# Minibinder mutations against a HigA family antidote protein

The target is an addiction module antidote protein of the HigA family.

Target sequence: MKKKLHPVHPGEVLWEEFLKPMGISQNRLAVNIGVPPRRINEIVLGKRGITADTALRLAKFFGASAEFWLGLQSQYDLDVTAEELGERLEQEVRAYANAV

Starting binder: MEIPESFRKFLEIRAAAEKSPEAAEAYLDRLAEELGDPRRAYRAEIVFGFLLKDPQFNRLLDQ

In silico complex, binder last:
Amino acid sequence: MKKKLHPVHPGEVLWEEFLKPMGISQNRLAVNIGVPPRRINEIVLGKRGITADTALRLAKFFGASAEFWLGLQSQYDLDVTAEELGERLEQEVRAYANAV
Amino acid sequence: MEIPESFRKFLEIRAAAEKSPEAAEAYLDRLAEELGDPRRAYRAEIVFGFLLKDPQFNRLLDQ
């Protein structure tokens, strides 16, 4: 698997790898971690990112670290931004070793 | 918390990665072929990349 598919939002991971397999509804998760159900729904739909606040709550509920959730978010942000920048990163930025 | 059944694939990927990076990649390739769903396989690859670095999740898997 060396070809990049479209970026993976952490909400897709939350839904497909955690909630669905464990039989936990979005509403039940929201109640258990003390957030509005709309927040969970927007995260799952990819309309909202995972913040540190949400990452800490998910970590306590599921037992993984907050860093796991934030890492997924960071990777998603990098993937999306790299796609948006395209060749601009190489064209606009000179590496420190090559700067004078 | 008990290990959900859905997490058992992460145990298998971790075991392969302990042998070599190539073994982990081979496992993910077989998973993609067996599932017939490259999205699920790609998602697992992303998640797995973070699991090796997460001591809390690894302790959960060891329970």
């Amino acid at each position: 698997m060396k070809k990049k598919l479209h970026p993976v939002h952490p909400g897709e991971v939350l839904w497909e790898e955690f909630l669905k397999p464990m039989g936990i509804s979005q509403n039940r998760l929201a109640v258990n971690i003390g957030v509005p159900p709309r927040r969970i729904n927007e995260i799952v739909l990819g309309k909202r990112g995972i913040t540190a606040d949400t990452a800490l709550r998910l970590a306590k509920f599921f037992g993984a670290s907050a860093e796991f959730w934030l890492g997924l978010q960071s990777q998603y942000d990098l993937d999306v931004t790299a796609e948006e920048l395209g060749e601009r990163l190489e064209q606009e930025v000179r590496a420190y070793a090559n700067a004078v | 918390m008990e290990i959900p059944e859905s997490f058992r694939k992460f145990l298998e990927i971790r075991a392969a990665a302990e042998k070599s990076p190539e073994a982990a990649e081979a496992y993910l390739d077989r998973l993609a072929e067996e599932l017939g769903d490259p999205r699920r396989a790609y998602r697992a690859e992303i998640v797995f990349g973070f699991l090796l670095k997460d001591p809390q999740f690894n302790r959960l898997l060891d329970q």

All structures and binding changes here are computed predictions, not measurements.

## Variant 1

Q: Binder R39, in helix 3, hydrogen-bonds to target H6 and P7 and salt-bridges target E12. Is predicted binding preserved, improved or reduced following R39→L?

A: Sharply reduced, with no reliable binding pose. Leucine's hydrocarbon side chain cannot make those polar bonds, which likely explains the loss.

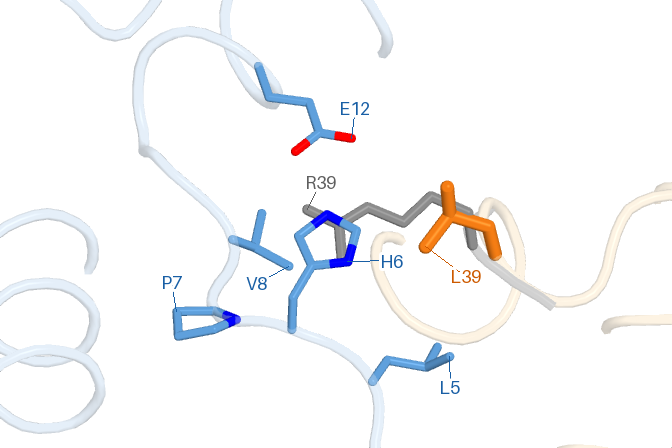
R39→L near target H6, P7 and E12, with the old side chain gray, the new orange and target residues blue. Each close-up shows one of several predicted models, with close polar atoms joined by dashes; the text goes by what most predictions agree on, which may be fewer bonds.

## Variant 2

Q: Binder D29, in helix 2, has no lasting target contact. Is D29→W a predicted help, a hindrance or neither?

A: Neither, really. Tryptophan only grazes target M1, probably burying little surface. Binder Q56 gains a hydrogen bond to target S65, without evident benefit.

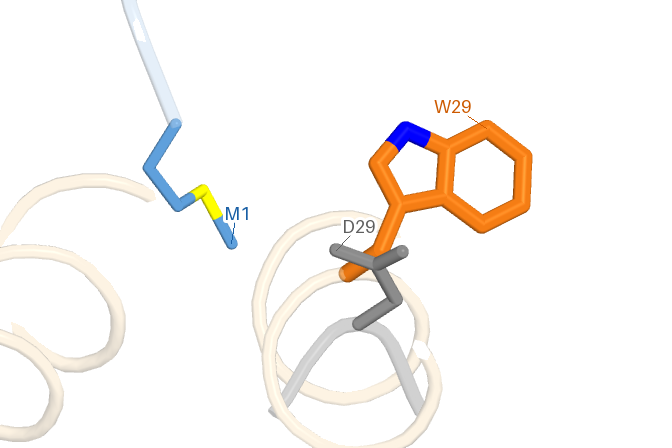
D29→W near target M1.

## Variant 3

Q: Binder E2, in a loop, lies off the interface; Q56, in helix 4, rests against target A64 and S65. Would dropping E2→K/Q56→E mean missing a better predicted binder?

A: No, it fares about the same. K2 stays clear, and the similarly sized glutamate keeps both contacts.

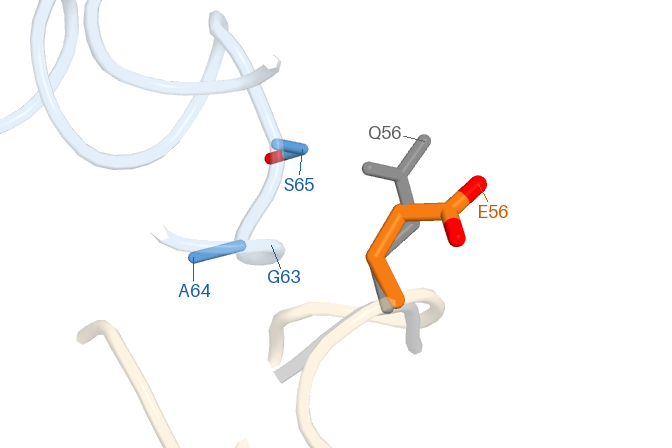
Q56→E near target G63, A64 and S65.

## Variant 4

Q: Binder R39 bonds to target H6, P7 and E12, neighboring A41 makes no contact, and Q56 meets target A64 and S65. What happens to predicted binding following R39→Q/A41→V/Q56→R?

A: It is roughly preserved. Q39 loses the salt bridge but still hydrogen-bonds to the target H6 backbone, V41 stays clear, and R56 touches target S65. Polarity at 39 may matter more than charge, though the other mutations could compensate.

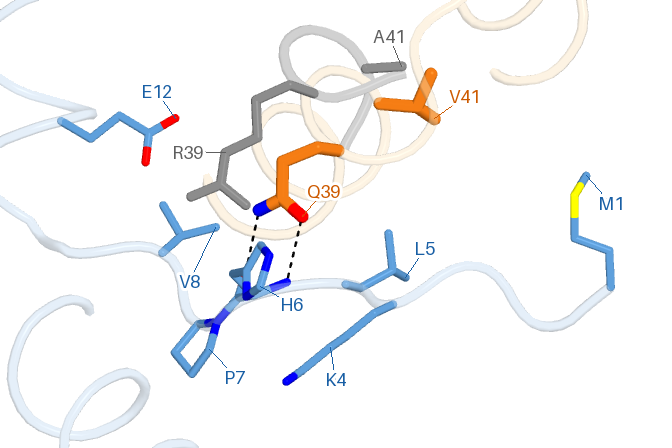
R39→Q/A41→V near target H6, P7 and E12.

## Variant 5

Q: Binder F7, in helix 1, leans on target F18. What is the predicted verdict on F7→V?

A: A hindrance, with the pose left uncertain. Valine is probably too short to replace the contact between aromatic rings.

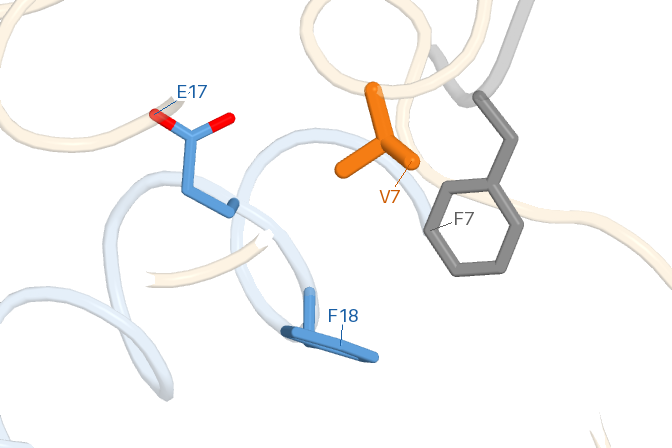
F7→V overlaid on the earlier pose, near target E17 and F18.

## Variant 6

Q: Binder F7 contacts target F18, while R39 holds target H6, P7 and E12. Would skipping F7→Q/R39→A overlook a predicted gain?

A: No, predicted binding declines steeply, and no dependable pose emerges. Losing the ring and losing the polar bonds could each contribute.

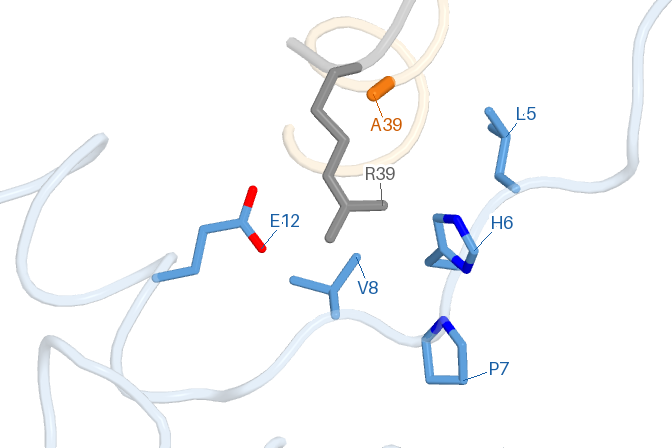
R39→A near target H6, P7 and E12.

## Variant 7

Q: Binder I13 (helix 1) and P38 (helix 3) make no lasting contact; Q56 meets target A64 and S65. Is predicted binding preserved, improved or reduced following I13→Y/P38→E/Q56→E?

A: Greatly improved, making this the running best. E38 lies against target L5, Y13 stays clear, and E56 only brushes target G63 to S65. The new contact or a steadier helix without proline may help, but no mutation is isolated.

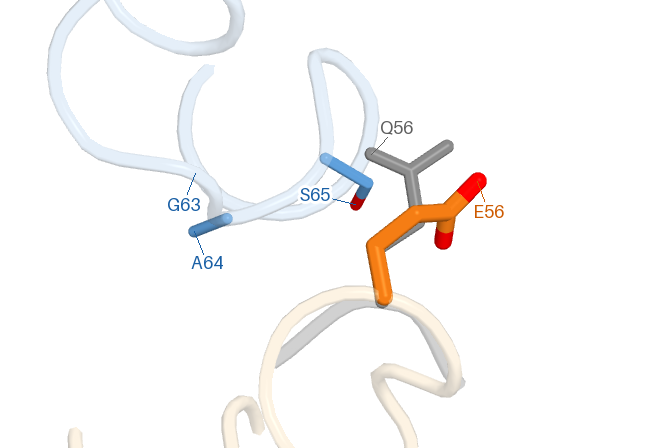
Q56→E near target G63, A64 and S65.

## Variant 8

Q: Binder E2 still lies off the interface. Is E2→K alone a predicted help, a hindrance or neither?

A: Neither. K2 also makes no lasting contact, so its charge probably matters little. Binder R43 loses contact with target V8 at no evident cost.

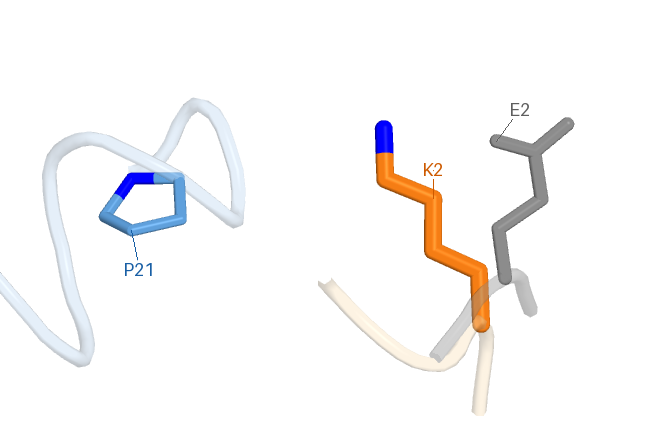
E2→K near target P21.

## Variant 9

Q: Binder R39 bonds to target H6, P7 and E12, loop residue D54 hydrogen-bonds to target S65, and F57 (helix 4) touches target A64. Would dropping R39→Y/D54→L/F57→I sacrifice a better predicted binder?

A: No, it fares far worse and has no trustworthy pose. Disrupting two polar anchors together is a plausible cause.

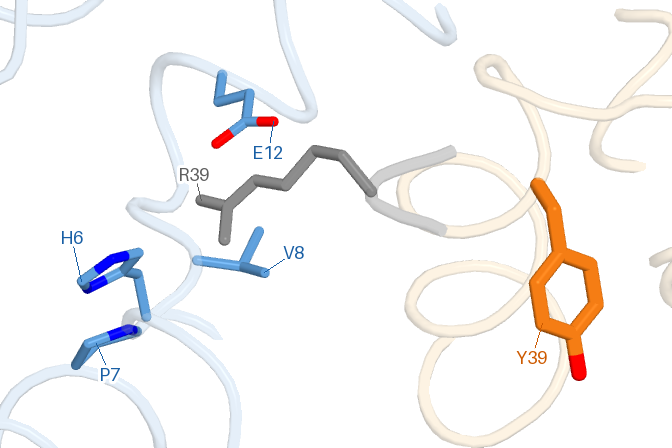
R39→Y overlaid on the earlier pose, near target H6, P7 and E12.

## Variant 10

Q: Binder R39 and D54 hold those same anchors, while E56 skims target G63 to S65. How does predicted binding respond to R39→L/D54→V/E56→H?

A: It is greatly reduced, and the pose is unresolved. R39→L was damaging alone in variant 1, so it may suffice to explain this.

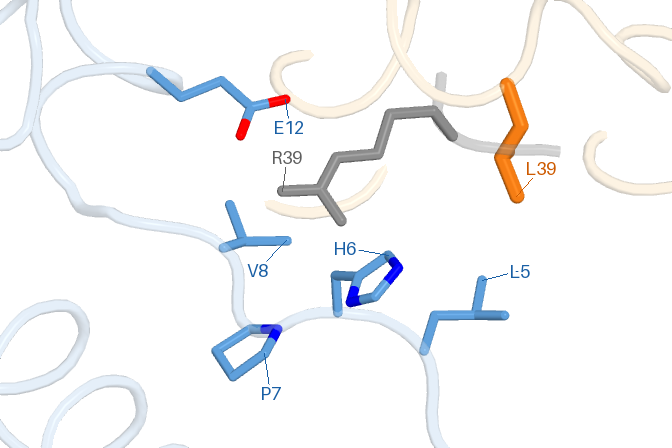
R39→L overlaid on the earlier pose, near target H6, P7 and E12.

## Variant 11

Q: Binder F50, in helix 3, covers target F68, G71, L72 and Q75; D54 bonds to target S65, and F57 touches target A64. What is the predicted verdict on F50→L/D54→M/F57→T?

A: A hindrance. L50 reaches only target G71 and L72, M54 trades its hydrogen bonds for contact with target E67 and F68, and T57 grazes target S65. Thinner packing and lost bonds may both count.

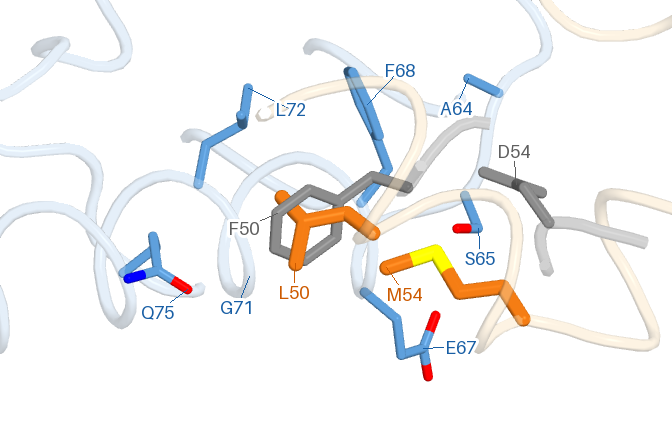
F50→L/D54→M near target S65, F68, G71 and L72.

## Variant 12

Q: Binder E38 touches target L5, R39 bonds to target H6, P7 and E12, and F50 covers the patch around target F68. Would omitting E38→Y/R39→Q/F50→N forfeit a predicted gain?

A: No, predicted binding falls steeply, with no credible pose. Glutamine at 39 was tolerated in variant 4, so suspicion falls on bulky Y38 or on small, polar N50 facing a largely hydrophobic patch.

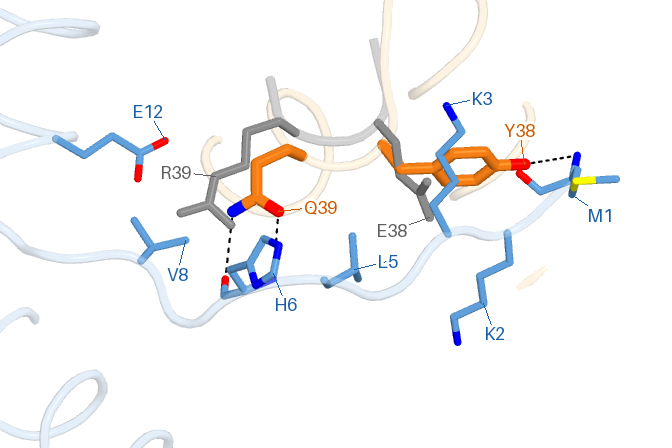
E38→Y/R39→Q near target L5, H6 and E12.

## Variant 13

Q: In binder helix 3, Y42 rests on target L5 and V8, while A44 makes no contact. Is predicted binding preserved, improved or reduced following Y42→F/A44→L?

A: Improved, and this becomes the running best. F42 keeps both contacts, L44 reaches target E17, and binder R40 gains a salt bridge to that glutamate. Shedding a hydroxyl beside hydrophobic residues or adding leucine's surface could be responsible.

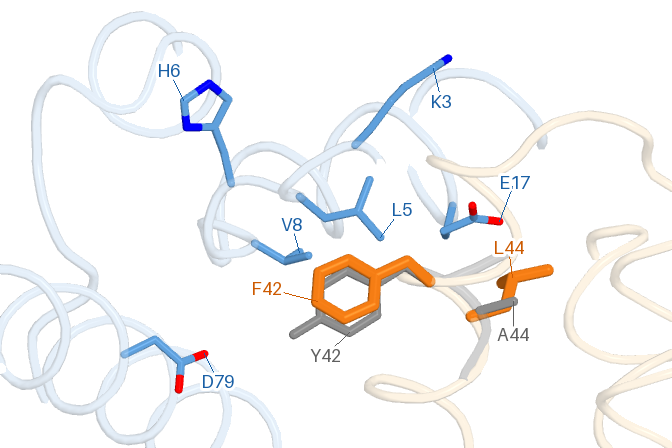
Y42→F/A44→L near target L5, V8 and E17.

## Variant 14

Q: Binder P4, in the opening loop, touches target M22. Is P4→T a predicted help, a hindrance or neither?

A: A help, and it carries forward as the running best. T4 meets both target P21 and M22, perhaps because the loop can settle differently without proline's rigid ring. Binder R40 loses its salt bridge, which therefore seems dispensable.

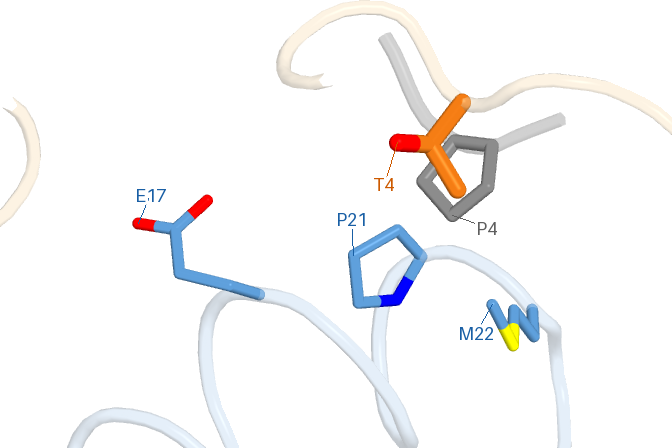
P4→T near target P21 and M22.

## Variant 15

Q: Binder R39 bonds to target H6, P7 and E12; F42 sits on target L5 and V8. Would dropping R39→I/F42→W mean missing a better predicted binder?

A: No, it fares worse. I39 only grazes the target, while W42 leaves target V8, touching target K4 and L5 and hydrogen-bonding to the target H6 backbone. That bond and a restored binder R40 salt bridge apparently cannot replace what is lost.

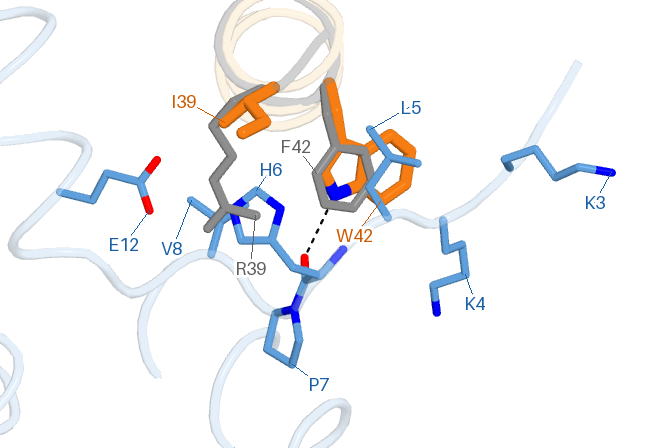
R39→I/F42→W near target L5, H6, V8 and E12.

## Variant 16

Q: Binder L51 (helix 3) touches target F68, and L60 (helix 4) touches target G63. What happens to predicted binding following L51→Y/L60→H?

A: It is greatly reduced. Y51 adds contact with target F18, H60 hydrogen-bonds to the target G63 backbone, and binder R40 regains its salt bridge. However, binder S6 loses a hydrogen bond to target E17, and binder D54 fits less closely against target S65. Crowding is possible, but these contacts do not explain so large a drop.

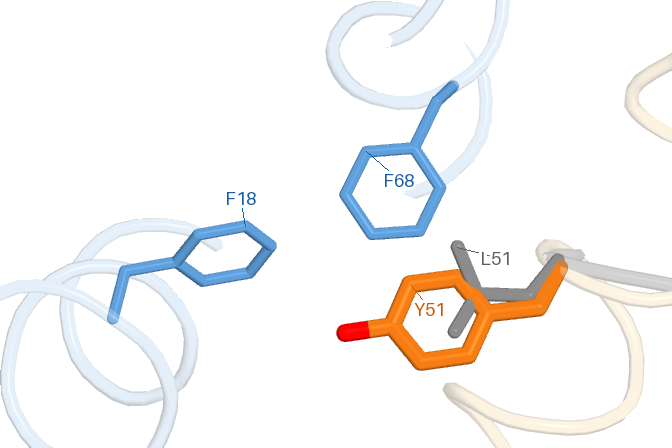
L51→Y near target F18 and F68.

## What the target wants

The overall best is variant 14, carrying P4→T/I13→Y/P38→E/Y42→F/A44→L/Q56→E. It is predicted to bind far better than the start, with a confidently modelled interface.

Final binder: MEITESFRKFLEYRAAAEKSPEAAEAYLDRLAEELGDERRAFRLEIVFGFLLKDPEFNRLLDQ

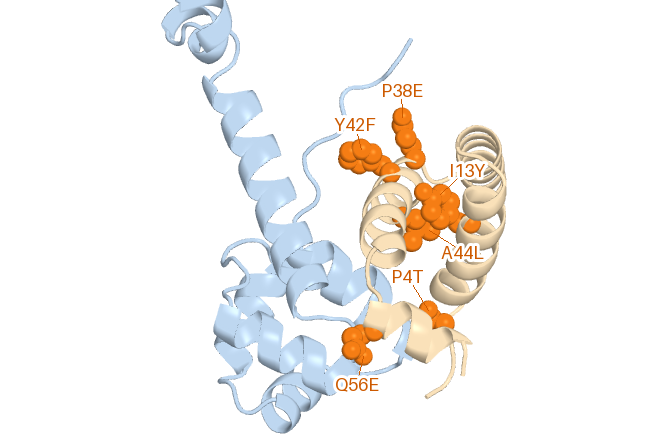
The final complex, with the target pale blue, the binder pale orange and mutated side chains as orange spheres.

The predictions favor an interface built on binder helix 3, with polar anchors and hydrophobic packing. Binder R39 bonds to the target H6 and P7 backbone and to target E12, while binder R43, never mutated, salt-bridges target E12 and E17. Binder F42, I46, V47, F50 and L51 cover target L5, V8, V13, F68 and L72. Around this core, the favored binder has an aromatic ring at 7 against target F18, threonine at 4, and aspartate at 54 bonding to target S65. Binder E38, F42 and L44 belong to winning combinations, though their individual contributions are unknown.

Binder positions 2, 29 and 56 appear tolerant. The predictions argue against hydrophobic replacements at 39 and against shrinking binder F7. Less certainly, because these were only tried in combination, they disfavor shrinking binder F50, making position 54 hydrophobic, or replacing the leucines at 51 and 60 with polar rings.